# Side-chain recognition between a minibinder and a Paracoccus DUF3775 protein

The target is a DUF3775 domain-containing protein from Paracoccus, possibly a single domain of it: MLHVTADKIAFVILLAREADSAHGNAARAELREFLDGLNADELAGLVAIMWVGRETFLPDELSEAFETAQAERGERPGDYLTAEPQLADFLEVGLAALGLSPEDEADRIQHPV

The starting design is a 68-residue helical minibinder: SDEELLREIRELARELRELRRRLPADSEDARRIRNFVAFLILIEDNPEAYGEFRSLREAAERLLRRNQ

Folding the sequences together gives this model.
């Protein structure tokens, strides 16, 4: 289970890619504001997916990555996420390694067992 | 090289997580493993901390041997 919806993951990917552009200041501010509005489980879910994409954890270790992110997220997991220059790439690679996409994850949530 | 070091860091973390799965969650060794894994992630996040890996690896390998 990802603990964060596919729509929110896709939005983070979009904003993170726009934030790296030459005119990305508005997108970076929006990314930080969006992340500040997520609850702790959603932020830990994003961190866990990013770690799978970075190969810090294997795809079959997603639950352990999530638990680690919950335990060690520090004071501001949103700052940790925005400090990663490859955030969008790692999230996309992480989803792909899990056999998922934002659209496919929405389908799986509707068939939970 | 840095690529080889990253692979060693990730492999050690994986071995530690595998051991953790076999231990009681409230055991001292399980707690120590969580701390080792967290520190390995910090090293991965901060390349200037790669020098810390050797000492951490030695301590983690002793813990692995104690539980084999």

The site on the target combines helix and loop. Its helices contribute the aromatic W51 and Y80, the basic R54, the acidic E64 and E67, and the polar T68. Its loops contribute the run from E55 through T56 and F57 to L58, along with E61, A71 and R73. The surface thus offers charges of both signs, hydrophobic side chains and backbone groups able to form hydrogen bonds.

All structures and binding effects here are predictions from modelled interfaces, and none is a measurement. Each mutant is compared with the parent sequence, meaning the best design up to that point. The first parent is the starting design, for which the model finds no reliable placement on the target.

## 1. R66A

Introducing R66A into the binder leaves its predicted affinity for the target about unchanged. The mutation trims a long, positive side chain in the third helix to a methyl group. A66 makes no lasting contact with the target, and the parent's placement is too uncertain to show what the arginine does. The mutation is not kept.

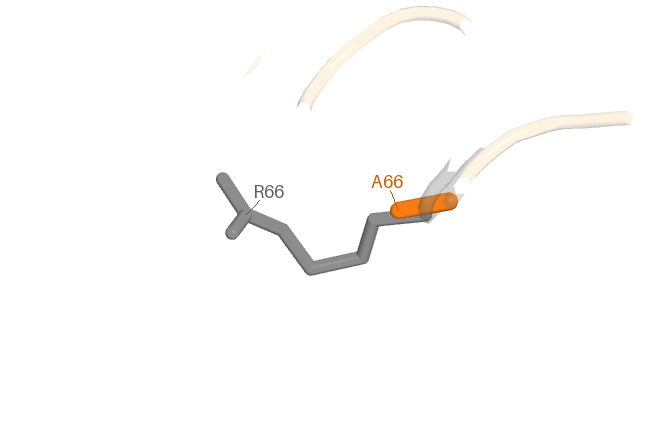
R66A is shown with the old side chain gray and the new one orange; target residues, blue in these close-ups, are too distant to appear here. Throughout, dashed lines are the polar contacts of just the one model drawn; only those that persist from model to model count as bonds in the text.

## 2. R7A

R7A pushes predicted binding downward. It removes a positive charge from the binder's first helix, which might matter against a target rich in acidic residues. Neither sequence settles reliably on the target, however, so no particular contact accounts for the decline. The parent sequence keeps R7.

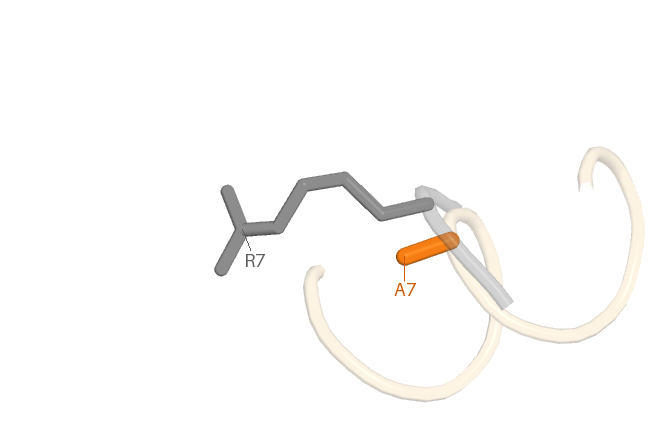
The binder's R7A mutation is shown, with no target residue near enough to draw.

## 3. R17F

Introducing R17F is expected to lower binding to the target. Further along the first helix, a flexible, charged hydrogen-bond donor gives way to a nonpolar ring. Phenylalanine retains bulk but cannot pair with a carboxylate. With both complexes poorly defined, the cause of the loss stays open, and the mutation is dropped.

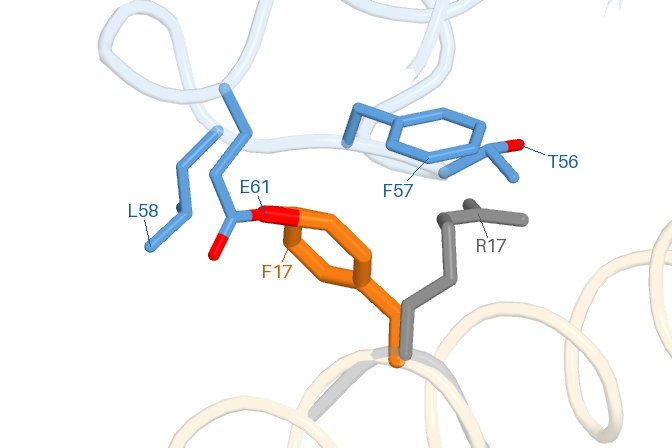
R17F is shown near target T56, F57, L58 and E61, with the old binder laid onto the new pose.

## 4. R17P

The R17P mutant binds the target worse in the model. Proline removes the same charge, and because it lacks a backbone amide hydrogen it also tends to disrupt a helix. Either could contribute, but there is again no dependable complex to inspect. The starting design remains the parent sequence.

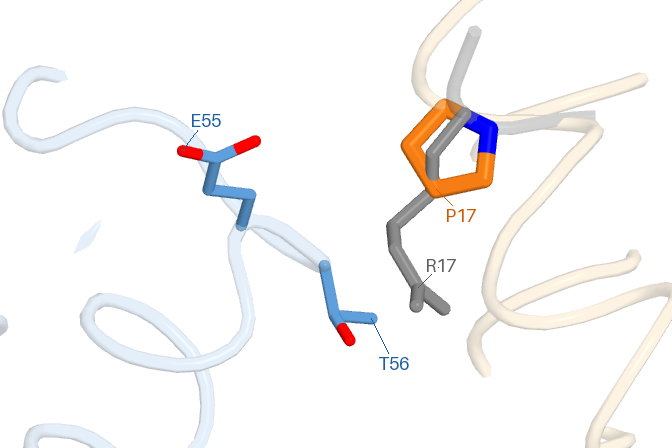
R17P is shown near target E55 and T56, with the old binder superimposed on the new pose.

## 5. R31L

For this binder, R31L is predicted to help binding. The mutation puts a hydrophobic, helix-favoring residue in place of an arginine in the second helix. The mutant takes up a defined position on the target, which its parent does not, yet L31 itself forms no persistent contact there. The benefit is presumably indirect, perhaps through the binder's own fold or charge distribution. This mutant becomes the parent sequence.

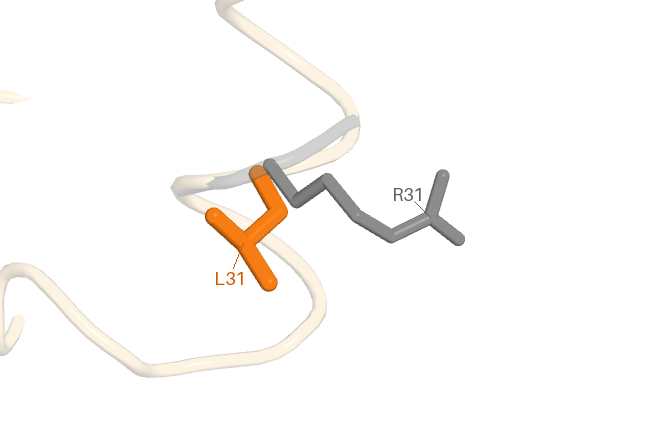
The binder's R31L mutation is shown, with no target residue within drawing range.

## 6. R17T

With R17T, binding to the target drops sharply, according to the model. In the current parent, the binder's R17 donates a hydrogen bond to the backbone of target T56, rests against target F57 and E64, and forms a salt bridge with target E61. Arginine suits such a spot because its long stem can pack while its charged tip reaches polar partners. Threonine is short and neutral, and the mutant has no reliable placement. Loss of these interactions is the likely cause, and R17 stays.

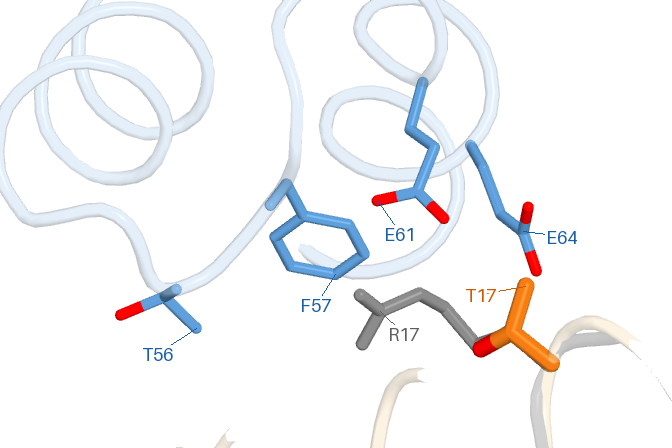
R17T is shown beside target T56, F57, E61 and E64, with the mutant laid onto the parent's pose.

## 7. A13G

Introducing A13G into the binder increases its predicted affinity for the target. Neither residue maintains contact with the target from this position in the first helix, so the contacts do not explain the gain. Glycine usually destabilizes a helix, although removing a methyl group could let neighboring residues settle differently. A13G joins R31L in the parent sequence.

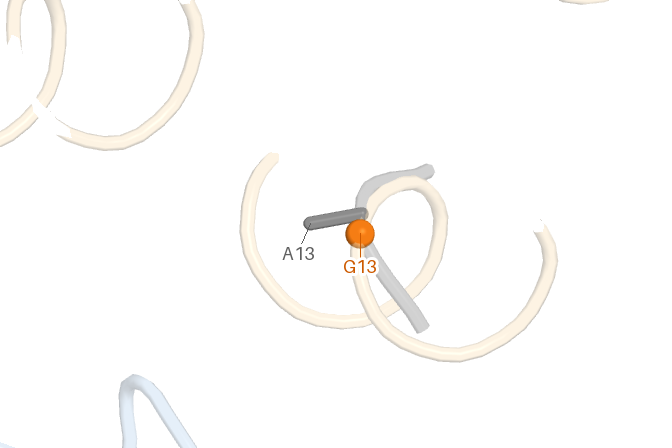
The binder's A13G mutation is shown, with no target residue close enough to include.

## 8. R14W, R20W and D45E

Together, R14W, R20W and D45E push predicted binding far downward. In the parent's first helix, R14 lies against target L58 and R20 forms a salt bridge with target E64. In its second helix, D45 pairs with target R54 and both hydrogen-bonds to and packs against target Y80.

The tryptophans replace flexible cations with large, rigid rings, while glutamate keeps the negative charge but extends it by a methylene group. Any of these could spoil the fit. The mutant has no well-defined complex, and since the mutations arrive together, none can be singled out. The whole set is discarded.

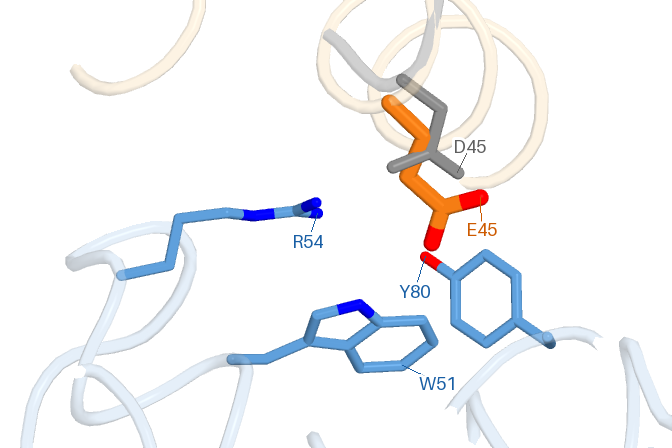
D45E is shown near target W51, R54 and Y80, with the mutant superimposed on the parent's pose.

## 9. R17A

Introducing R17A is expected to lower binding to the target greatly. The parent's R17 hydrogen-bonds to the backbone of target T56, packs against F57 and pairs with E61. Alanine can do little of this, and the model no longer places the binder reliably.

Because alanine favors helices, a damaged helix is an unlikely common explanation for the results at this position. Phenylalanine, proline, threonine and alanine all lack arginine's charged, hydrogen-bonding tip, which suggests that this is what the site needs. R17 is retained.

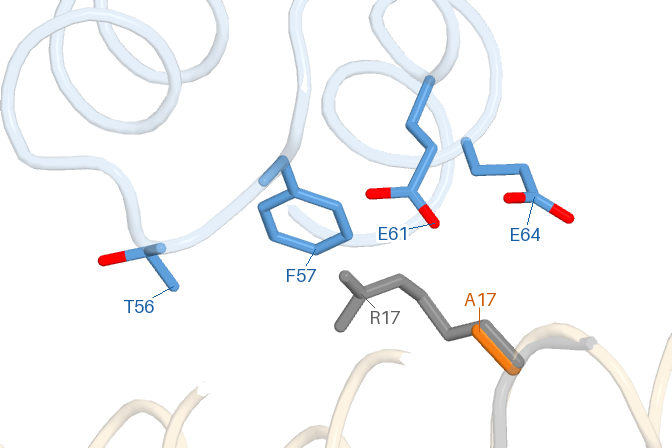
R17A is shown beside target T56, F57, E61 and E64, with the mutant laid onto the parent's pose.

## 10. I41Q

The I41Q mutant binds the target far worse in the model. I41, in the binder's second helix, nestles against the rings of target W51 and F57. A branched hydrocarbon suits this aromatic patch, whereas glutamine brings an amide that is costly to bury without hydrogen-bond partners. The mutant's placement becomes uncertain, consistent with I41 serving as a hydrophobic anchor. The parent sequence is unchanged.

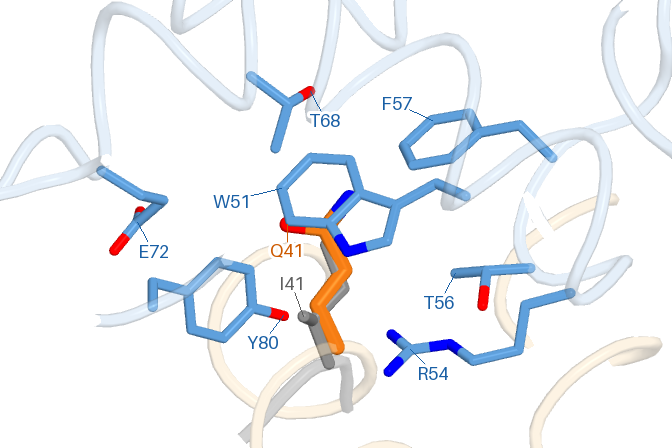
I41Q is shown among target W51, R54, T56, F57, T68, E72 and Y80, with the mutant overlaid on the parent's pose.

## 11. A38Q

For this binder, A38Q is predicted to help binding. The parent's A38, one turn from I41 in the second helix, simply rests against target E72. Q38 instead forms a hydrogen bond to the backbone of target T68, and this probably supplies the gain. Glutamine appears to suit position 38, unlike position 41, because here its amide finds a polar partner. The mutation is carried forward.

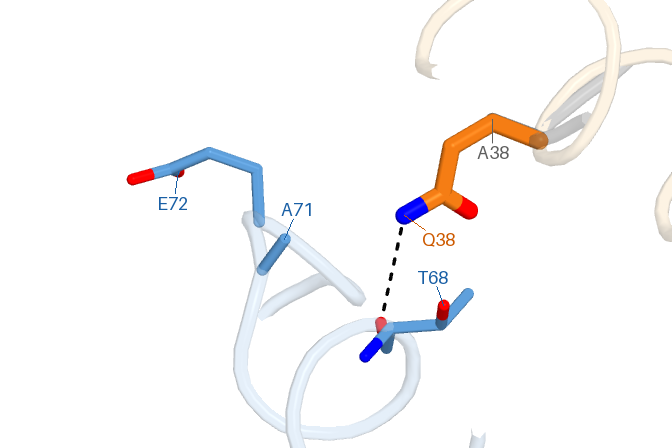
A38Q is shown with target T68, A71 and E72.

## 12. L6V, Y50F and S55A

With L6V, Y50F and S55A combined, binding to the target rises, according to the model. L6V shortens a hydrophobic side chain in the binder's first helix, while Y50F and S55A each remove a hydroxyl from its third. None of these positions holds a contact with the target before or after.

Elsewhere, the binder's R10 now packs against target T56, and its Q38 gains a hydrogen bond to target R73. A small adjustment of the fold may present these side chains better, though the effect cannot be assigned to any one mutation. All three enter the parent sequence.

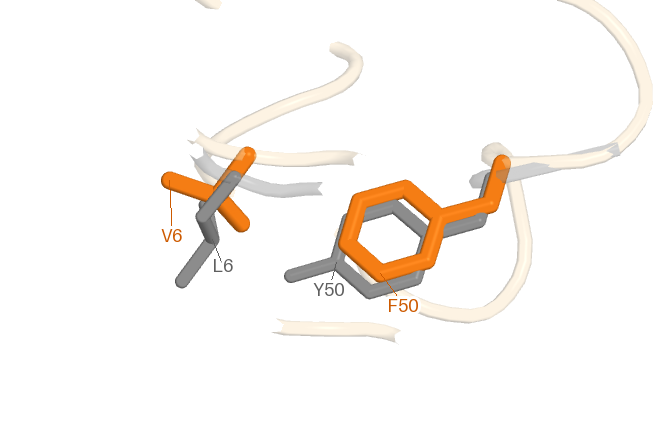
The binder's L6V and Y50F mutations are shown, with no target residue near enough to draw.

## 13. P47K

Introducing P47K into the binder leaves its predicted affinity essentially unchanged. Neither proline nor lysine engages the target consistently from this position in the third helix. The salt bridge between binder R20 and target E64 disappears without an evident net cost, hinting that this pair is dispensable. The parent sequence keeps P47.

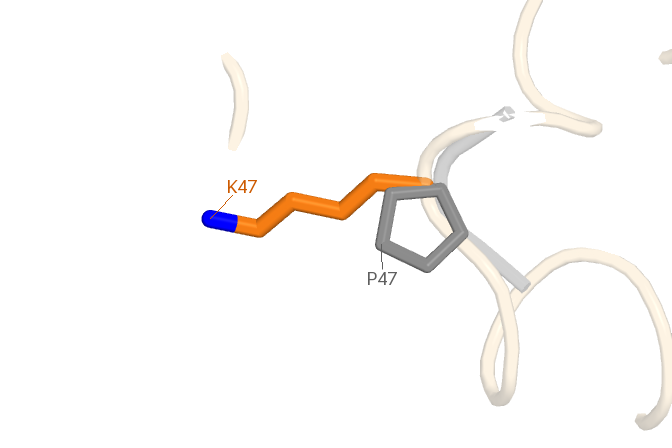
The binder's P47K mutation is shown, with no target residue within drawing range.

## 14. R10S

R10S pushes predicted binding steeply downward. From the binder's first helix, R10 hydrogen-bonds to the backbone of target R54 and lies along target E55 and T56. It also sits near the positive charge of R54, which should be unfavorable. Serine removes that repulsion but is probably too short to preserve the hydrogen bond and packing, and the mutant has no dependable placement. The arginine's contacts seem to outweigh the cost of like charges, and R10 stays.

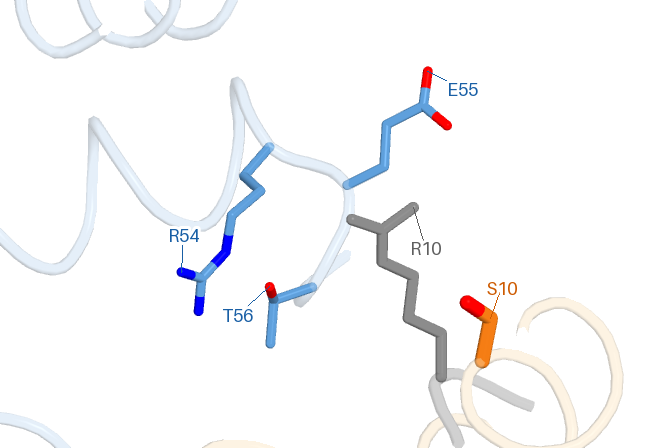
R10S is shown with target R54, E55 and T56.

## 15. V37I

Introducing V37I is expected to lower binding to the target. V37, in the binder's second helix, only grazes target F57 and T68, and the larger isoleucine does no more. Meanwhile the neighboring Q38 loses its hydrogen bond to target R73. The extra carbon may shift the local geometry without adding useful packing. The mutation is not kept.

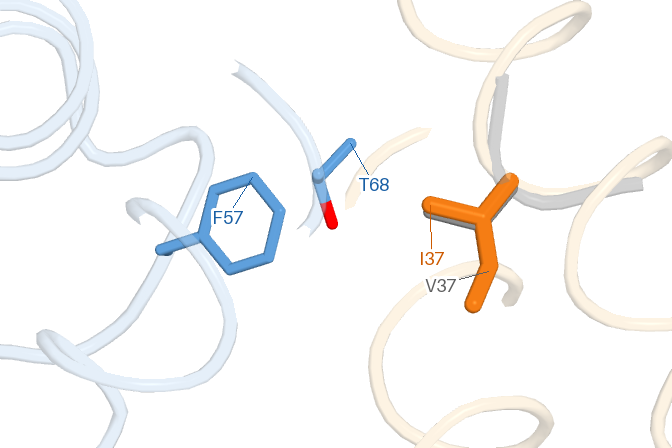
V37I is shown with target F57 and T68.

## 16. R21N

The R21N mutant binds the target far worse in the model. The parent's R21, in the first helix, forms salt bridges with target E61 and E64. Asparagine is shorter and uncharged, and merely brushes E64. Polarity alone appears insufficient at this acidic patch, which likely calls for both reach and positive charge. The parent sequence retains R21.

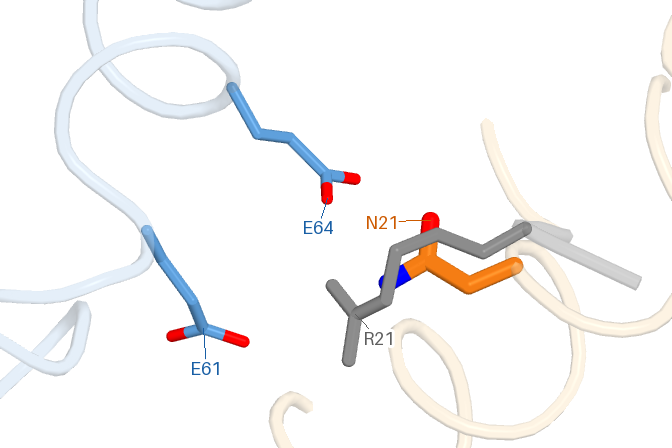
R21N is shown with target E61 and E64.

## The resulting design

The best design overall is the one from mutant 12: SDEELVREIRELGRELRELRRRLPADSEDALRIRNFVQFLILIEDNPEAFGEFRALREAAERLLRRNQ

It carries L6V, A13G, R31L, A38Q, Y50F and S55A. It is predicted to bind far better than the starting design, and its modelled interface is well defined. Of the changed residues, only Q38 is in steady contact with the target.

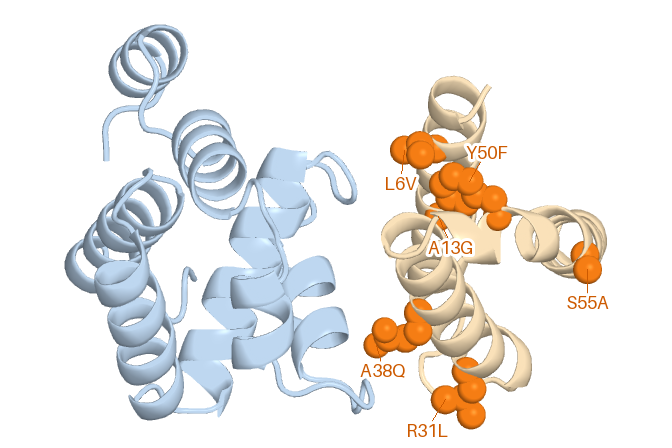
The whole final complex is shown with the target pale blue, the binder pale orange and the side chains that differ from the start as orange spheres.

## What the target asks of a binder

The predictions favor a row of arginines along the binder's first helix. R10 and R17 hydrogen-bond to the target backbone at R54 and T56 respectively, R17 also pairs with target E61, and R21 engages both E61 and E64. Long, positive side chains are preferred at all three positions. The binder's R14, against target L58, and R20, paired with target E64, extend this face, although neither is mutated alone and the R20 bridge seems less important.

On the second helix, the predictions favor a hydrophobic residue at 41 against target W51 and F57, and a polar residue such as glutamine at 38 that can reach target R73 and the backbone of T68. Acidic residues complete the modelled interface: binder E44 meets target R54 and T56, and binder D45 meets target R54, R73 and Y80. Their importance is inferred from those contacts, without an isolated test.

The predictions argue against shortening or neutralizing the arginines at binder positions 10, 17 and 21, placing an amide at 41, enlarging V37 to isoleucine, or combining tryptophans at 14 and 20 with glutamate at 45. They also favor attention to positions outside the interface, where several of the retained mutations lie.